Shaping a nanobody to an antitoxin of the MbcA/ParS/Xre family

An isoleucine ends the chain of the target, an MbcA/ParS/Xre antitoxin family protein from Pseudoalteromonas. It offered the binder, a nanobody, both a greasy side chain and polar backbone atoms. All structures and binding outcomes described here were computed, not measured.

Target sequence: MDKVRQEDLQRTAQVALKTFFNIMKAWQIEPYKQKTLLGARGAHIYEQWQQGCAGSLSEDVLIRISYVIGIYRGLGLIFNDRLQADSWINKPNEHFDGLSALEYILDDVDEGLKNVRTLIDII

Starting nanobody sequence: DVQLVESGGGLVQPGGSLRLSCAASESLSNLLVMAWYRQGPGEQRELVAVISSDGRTNYADSVKGRFTISRDNAKNMVYLLMSNLRPEDTAVYYCNRFLSSPWGQGTQVTVSS

Predicted starting complex, target first:
Amino acid sequence: MDKVRQEDLQRTAQVALKTFFNIMKAWQIEPYKQKTLLGARGAHIYEQWQQGCAGSLSEDVLIRISYVIGIYRGLGLIFNDRLQADSWINKPNEHFDGLSALEYILDDVDEGLKNVRTLIDII
Amino acid sequence: DVQLVESGGGLVQPGGSLRLSCAASESLSNLLVMAWYRQGPGEQRELVAVISSDGRTNYADSVKGRFTISRDNAKNMVYLLMSNLRPEDTAVYYCNRFLSSPWGQGTQVTVSS
Repeated sequence: MDKVRQEDLQRTAQVALKTFFNIMKAWQIEPYKQKTLLGARGAHIYEQWQQGCAGSLSEDVLIRISYVIGIYRGLGLIFNDRLQADSWINKPNEHFDGLSALEYILDDVDEGLKNVRTLIDII
Repeated sequence: DVQLVESGGGLVQPGGSLRLSCAASESLSNLLVMAWYRQGPGEQRELVAVISSDGRTNYADSVKGRFTISRDNAKNMVYLLMSNLRPEDTAVYYCNRFLSSPWGQGTQVTVSS
């Protein structure tokens, strides 16, 4: 992998992670759940990612982040009230049998993110 | 919080039509995406139709071509025109902001053969 491509992958990872963590702050999601959403494994990997210290991210991590971003943006199109949009992920709802969307996602992150994103994108 | 009141339900024969109404307590210009849901006996609540503030719509496959969602922002009303009704359309129908809670009382639609 040449130097230009490596620098592009690093910039992509930094932007993706920064956006992800901003959304985690907006949704008020605790760090343990953030680690689960990312699939962050290893003693220090989550902390390095919080500080923007990532070289590149694996495809599965980038896909999870892209789903989170898509859900966040879609909620902003559905609700004109920022507080309602940002609170939705944590509210129990009947689309998930009384679980919050976050609880639903955490049971099976990849499939949960996909299913929540599909619901959000119906319009 | 927005108050939403559904009406227009009733008993109808298969093949019949009903128009459901949803009155909003505040201007619909503040309600970007509105939806109709339904819950049949012993069923989970399911999305029936959605409409955006600019008039884009989407429908559940089970109702496409038979149901039409519309909104009248000047009157703060959302409608569901149901045509060619079938017994499986029997449900309590709810109007709400898309993806939102809590739910109103709903309006019962019964399609009896």

Numbering runs sequentially along each chain and follows no antibody scheme. The target's terminal I123 formed a hydrophobic patch with I122, L119, I78, F79 and W88, bordered by polar N80, Q84, E94, H95 and D97. The nanobody covered the patch with its CDR loops and reached the border partly through its framework. Each design was made from and compared with the parent sequence, the best found up to then.

The first design combined N30D, T57W, R97N and F98Q, and predicted binding was far weaker, with no reliable pose. Binder F98 had rested against target I78, L119, I122 and I123, a surface ill suited to polar glutamine. Binder R97 had hydrogen-bonded to target Q84, perhaps beyond an asparagine's reach.

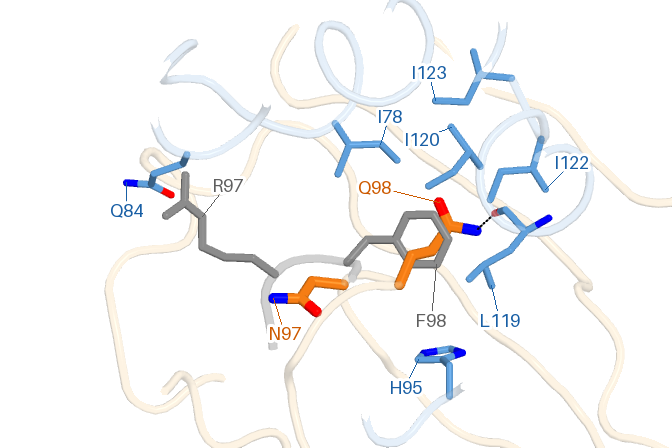
F98Q and R97N near target I78, Q84, L119 and I122, with old side chains gray, new ones orange and target residues blue. Each close-up shows one of several predicted models, with close polar atoms joined by dashes; only those that persist from model to model count as bonds in the text.

V33L with S100T also made predicted binding much weaker, and the complex could not be modeled confidently. Binder V33 had lain against target I78 and I123, while binder S100 only grazed target F79. Either larger side chain may have crowded the fit.

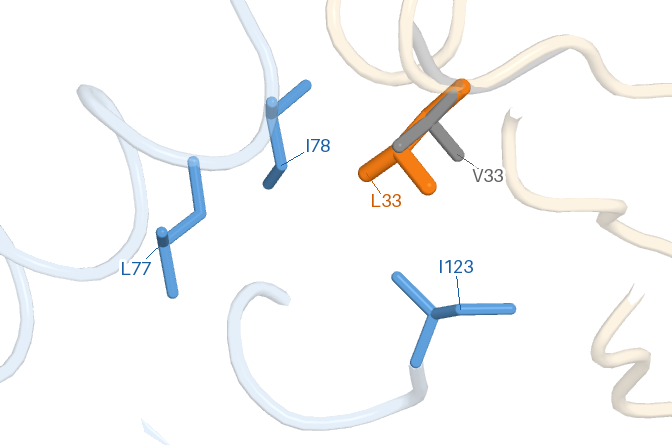
V33L near target L77, I78 and I123, with the variant laid onto the parent's pose.

With V50A and S100D, predicted binding was weaker. Alanine at binder position 50 scarcely reached target I123, which valine had covered. Binder L99 gained contact with target I120, but the framework lost its hydrogen bonds to target H95 and D97.

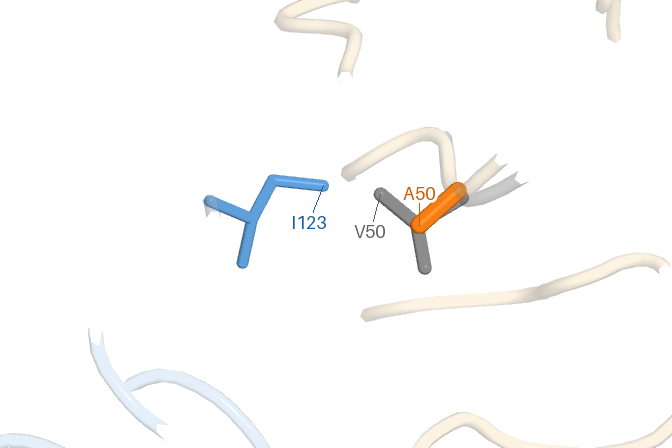
V50A beside target I123.

F98Y with S101E gave stronger predicted binding and became the parent sequence. The tyrosine kept a ring against target I78 and I122 and hydrogen-bonded to the backbone of target L119, a plausible source of the gain. Binder E101 sat near the like charge of target E94, and binder Y37 lost contact with target H95, so not every change looked helpful.

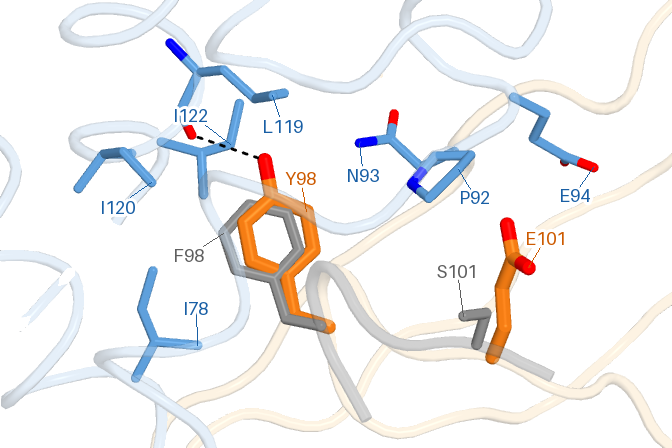
F98Y and S101E among target I78, E94, L119 and I122.

L32P and D54G left predicted binding about the same and were not kept. The binder's proline retained leucine's contact with target N80 but not with I78, suggesting that the latter was dispensable. Binder position 54 made no lasting contact in either form.

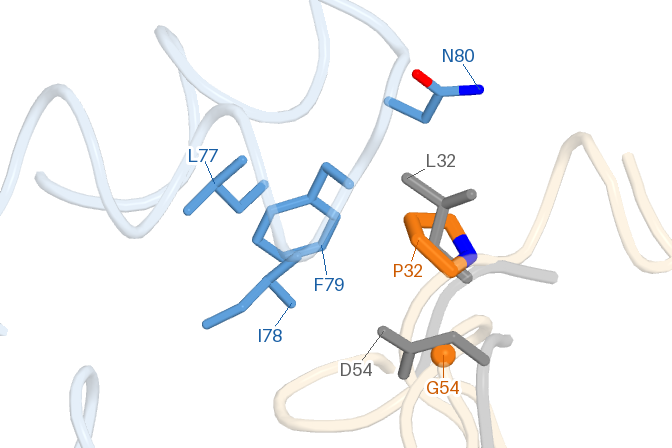
L32P and D54G, shown with target L77, I78, F79 and N80.

Predicted binding was far weaker with L32M, V33I, R56Q and N58D. The nanobody adopted another pose, with its M32 on target I69 and its I33 on target A16. Binder R56 and N58 had held the backbone of target I123 and I122, and losing those bonds may have released it.

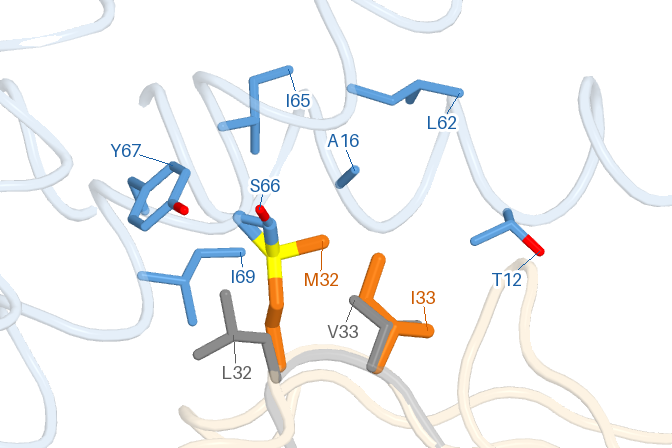
L32M and V33I near target A16 and I69, with the parent laid onto the new pose.

The combination of L32I, N58S, L99F and E101S greatly weakened predicted binding and left the pose uncertain. Binder L99 had nestled against target W88 and L119, its backbone hydrogen-bonded to W88. Phenylalanine may have fitted poorly there, and serine at binder position 58 may have been too short to hold target I122.

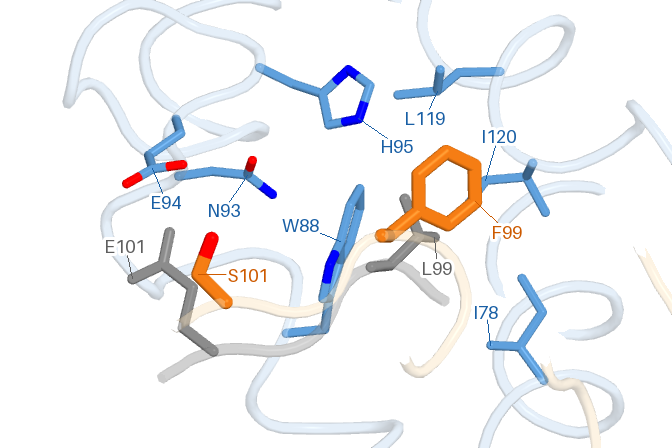
L99F and E101S near target W88, E94 and L119.

L32I, V50I, R56Y and Y98F together produced far weaker predicted binding and no dependable model. The design removed the hydroxyl of binder Y98 and the arginine that bonded to target I123. Since the starting nanobody had docked with F98, that reversal alone seemed an unlikely explanation.

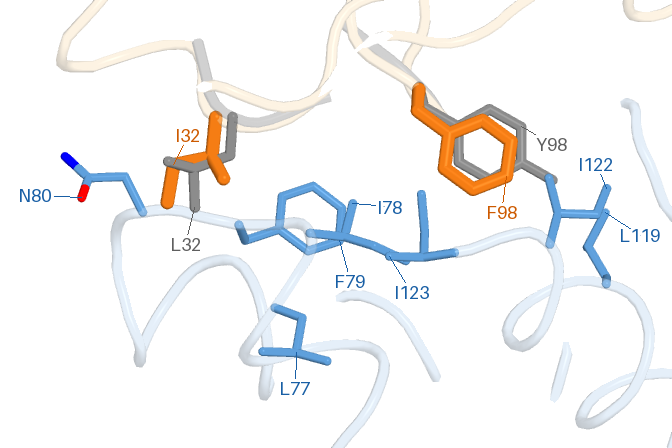
Y98F and L32I near target I78, N80, L119 and I122.

For N30I, L32F, Y98L and L99I, predicted binding was again much weaker, without a settled pose. Binder positions 98 and 99 remained hydrophobic, but one lost its ring and hydroxyl and the other branched closer to the backbone. Greasiness alone may not have matched the surface around target L119.

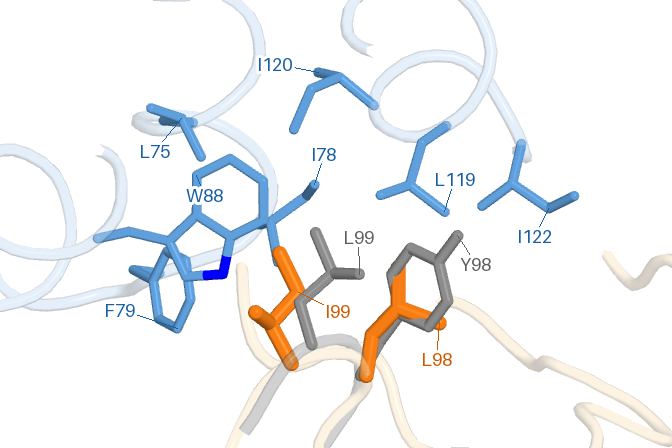
L99I and Y98L near target I78, W88 and L119, with the variant laid onto the parent's pose.

Y98L paired with S100A made predicted binding far weaker, and no pose was convincing. Binder S100 had only brushed target F79, so suspicion fell mainly on the loss of the tyrosine, with its broad face and its bond to target L119.

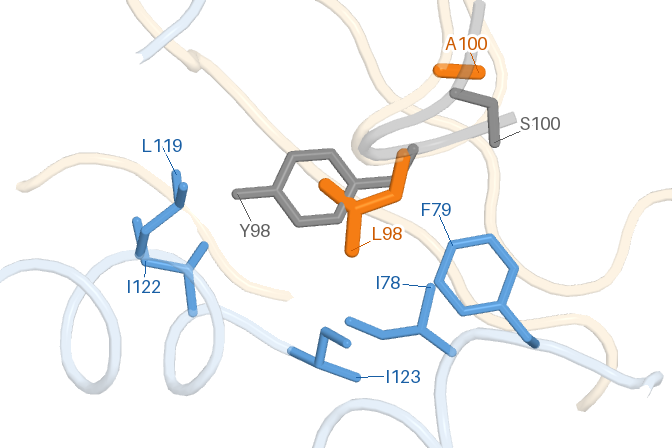
Y98L and S100A near target I78, F79, L119 and I122.

Much weaker predicted binding also followed L32I with Y98S, which gave no trustworthy complex. Serine kept a hydroxyl at binder position 98, but was probably too short to reach target L119 or cover I78 and I122. The isoleucine beside target N80 may have contributed too.

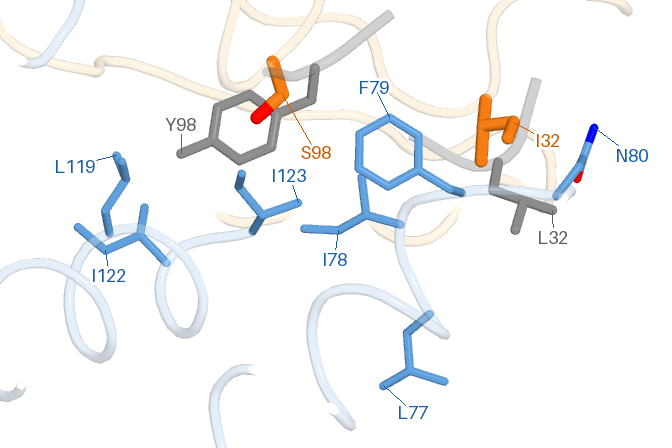
L32I and Y98S near target I78, N80, L119 and I122.

With N58S, Y98L, L99F and E101S, predicted binding was weaker. The nanobody shifted, placing its F99 against target F96, N115, T118 and L119 and its S101 in hydrogen bonds with target D97. These new contacts apparently did not compensate for the old ones, and binder S58 only skimmed target I122.

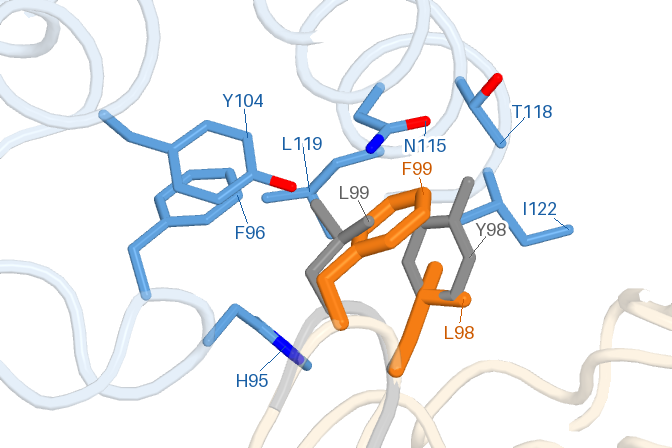
L99F and Y98L near target H95, F96, T118 and L119, with the parent laid onto the new pose.

N30R, L32E, I51L and L99G led to far weaker predicted binding and an unresolved pose. Glycine removed the binder side chain that had leaned on target W88 and L119, while glutamate put a charge where leucine had met target I78. Either could have been costly.

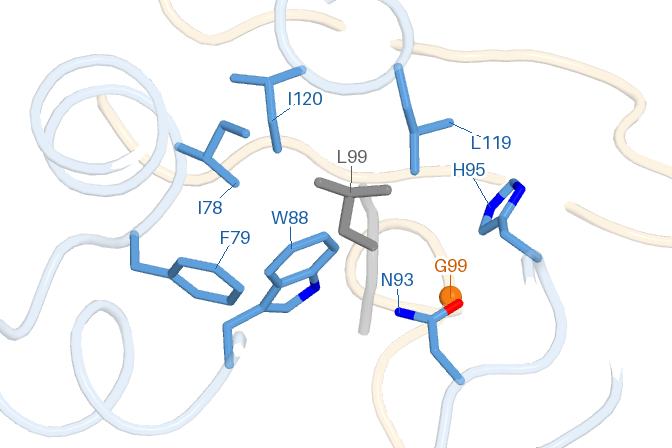
L99G near target F79, W88 and L119.

Predicted binding became much weaker with L32F, V50A, L99R and E101D, and no reliable complex emerged. Arginine brought a charge to the binder position facing target W88 and L119. Alanine also shortened the binder side chain that had covered target I122 and I123.

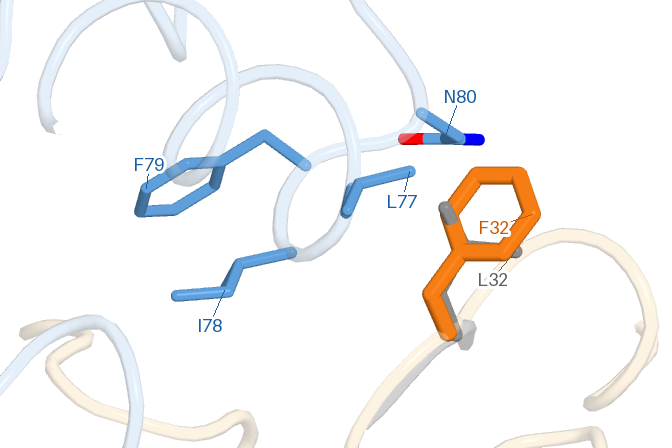
L32F near target I78, F79 and N80, with the variant laid onto the parent's pose.

The design carrying L32I, N58D, Y98F and E101S had far weaker predicted binding and no well-defined pose. Phenylalanine could not supply the tyrosine's bond to target L119. Aspartate, unlike binder N58, could not donate a side-chain hydrogen bond to the target backbone at I122, and it brought a negative charge near the chain's end.

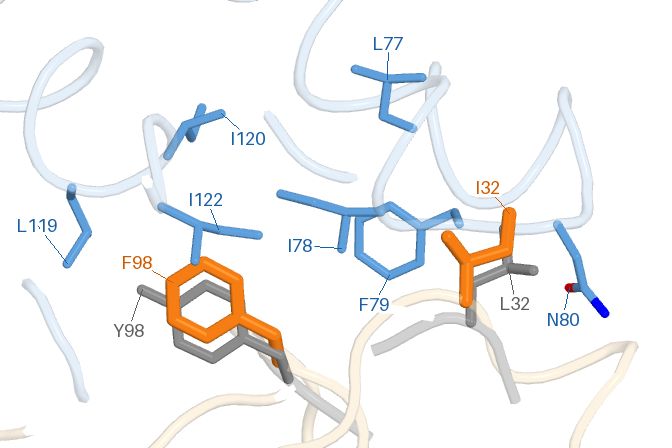
Y98F and L32I near target I78, N80, L119 and I122.

I51D with S52N made predicted binding far weaker. Binder N52 still lay against target I123, but binder V50 lost both terminal isoleucines and binder L47 lost I122. Position 51 usually points into a nanobody's core, so a charge there may have distorted CDR2.

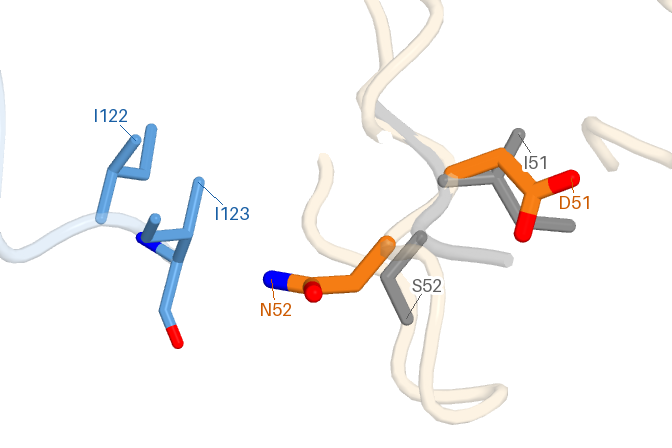
S52N and I51D beside target I122 and I123.

Predicted binding was essentially unchanged by L32P, S52N, S53N and S100G, and the parent sequence stood. Binder P32 met target N80 and binder N52 met target I123, although the backbone bonds from binder N30 and L99 disappeared. Tolerance of S52N here pointed to I51D as the likelier cause of the preceding loss.

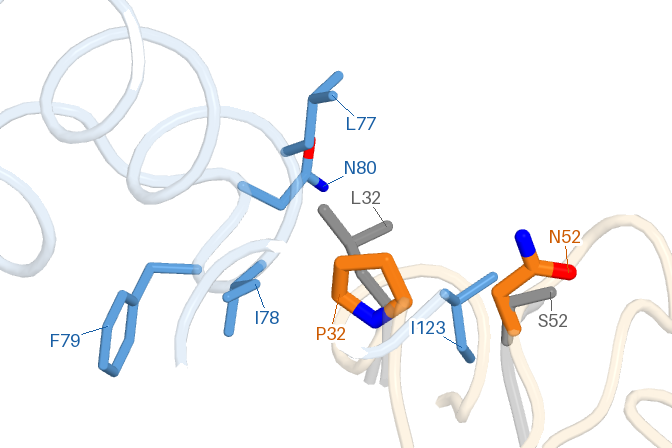
L32P and S52N near target I78, N80 and I123.

N30Q, L32P, S53N and S100F yielded stronger predicted binding, and all were carried into a new parent sequence. Binder F100 settled against target F79, which serine had hardly reached. Binder Q30 kept the backbone bond to target N80, and binder R97 gained a bond to that same residue. The aromatic contact was an attractive explanation, though it was never tested alone.

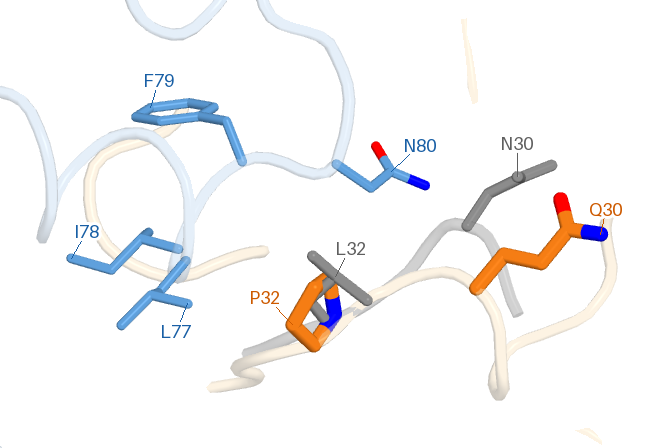
L32P and N30Q near target L77, I78, F79 and N80.

With R56D and N58T, predicted binding was much weaker and the pose could not be placed confidently. Binder R56 and N58 had both touched target I123 and I122, respectively, and bonded to their backbone. A chain's terminal carboxylate would be expected to welcome arginine and repel aspartate, and threonine may have lacked asparagine's reach.

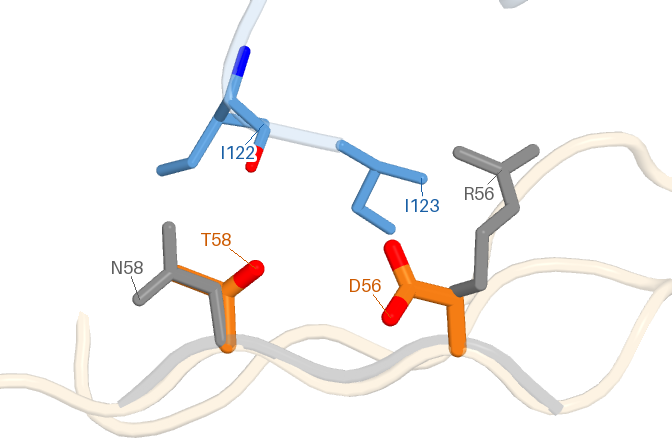
N58T and R56D beside target I122 and I123, with the variant laid onto the parent's pose.

The best design overall carried N30Q, L32P, S53N, F98Y, S100F and S101E. Its predicted binding was far stronger than that of the starting nanobody, although the modeled interface was only moderately confident.

Final nanobody sequence: DVQLVESGGGLVQPGGSLRLSCAASESLSQLPVMAWYRQGPGEQRELVAVISNDGRTNYADSVKGRFTISRDNAKNMVYLLMSNLRPEDTAVYYCNRYLFEPWGQGTQVTVSS

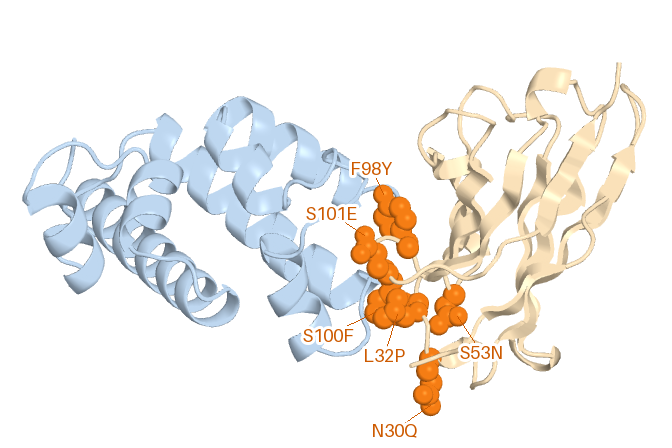
The final complex, with the target pale blue, the binder pale orange and side chains that differ from the start as orange spheres.

The predictions favored closely fitting hydrophobic side chains edged with hydrogen bonds. In CDR3, that meant tyrosine at 98 to cover target I78 and I122 and bond to the L119 backbone, leucine at 99 against target W88 and L119, and phenylalanine at 100 against target F79. At the target's terminus, they favored a compact binder V50 for packing, with R56 and N58 as hydrogen-bond donors. Binder V33 covered target I78, binder Q30, P32 and R97 gathered around target N80, and framework Q44 and R45 paired with target D97 and E94.

Designs fared worse in the predictions when they replaced binder Y98, L99, R56 or N58, resized the valines at 33 or 50, or put a charge at 51. Because substitutions always came in groups, these preferences are inferences. They suggest keeping charge off the hydrophobic patch, keeping acidic side chains away from the target's terminus, and preserving the bonds to its backbone.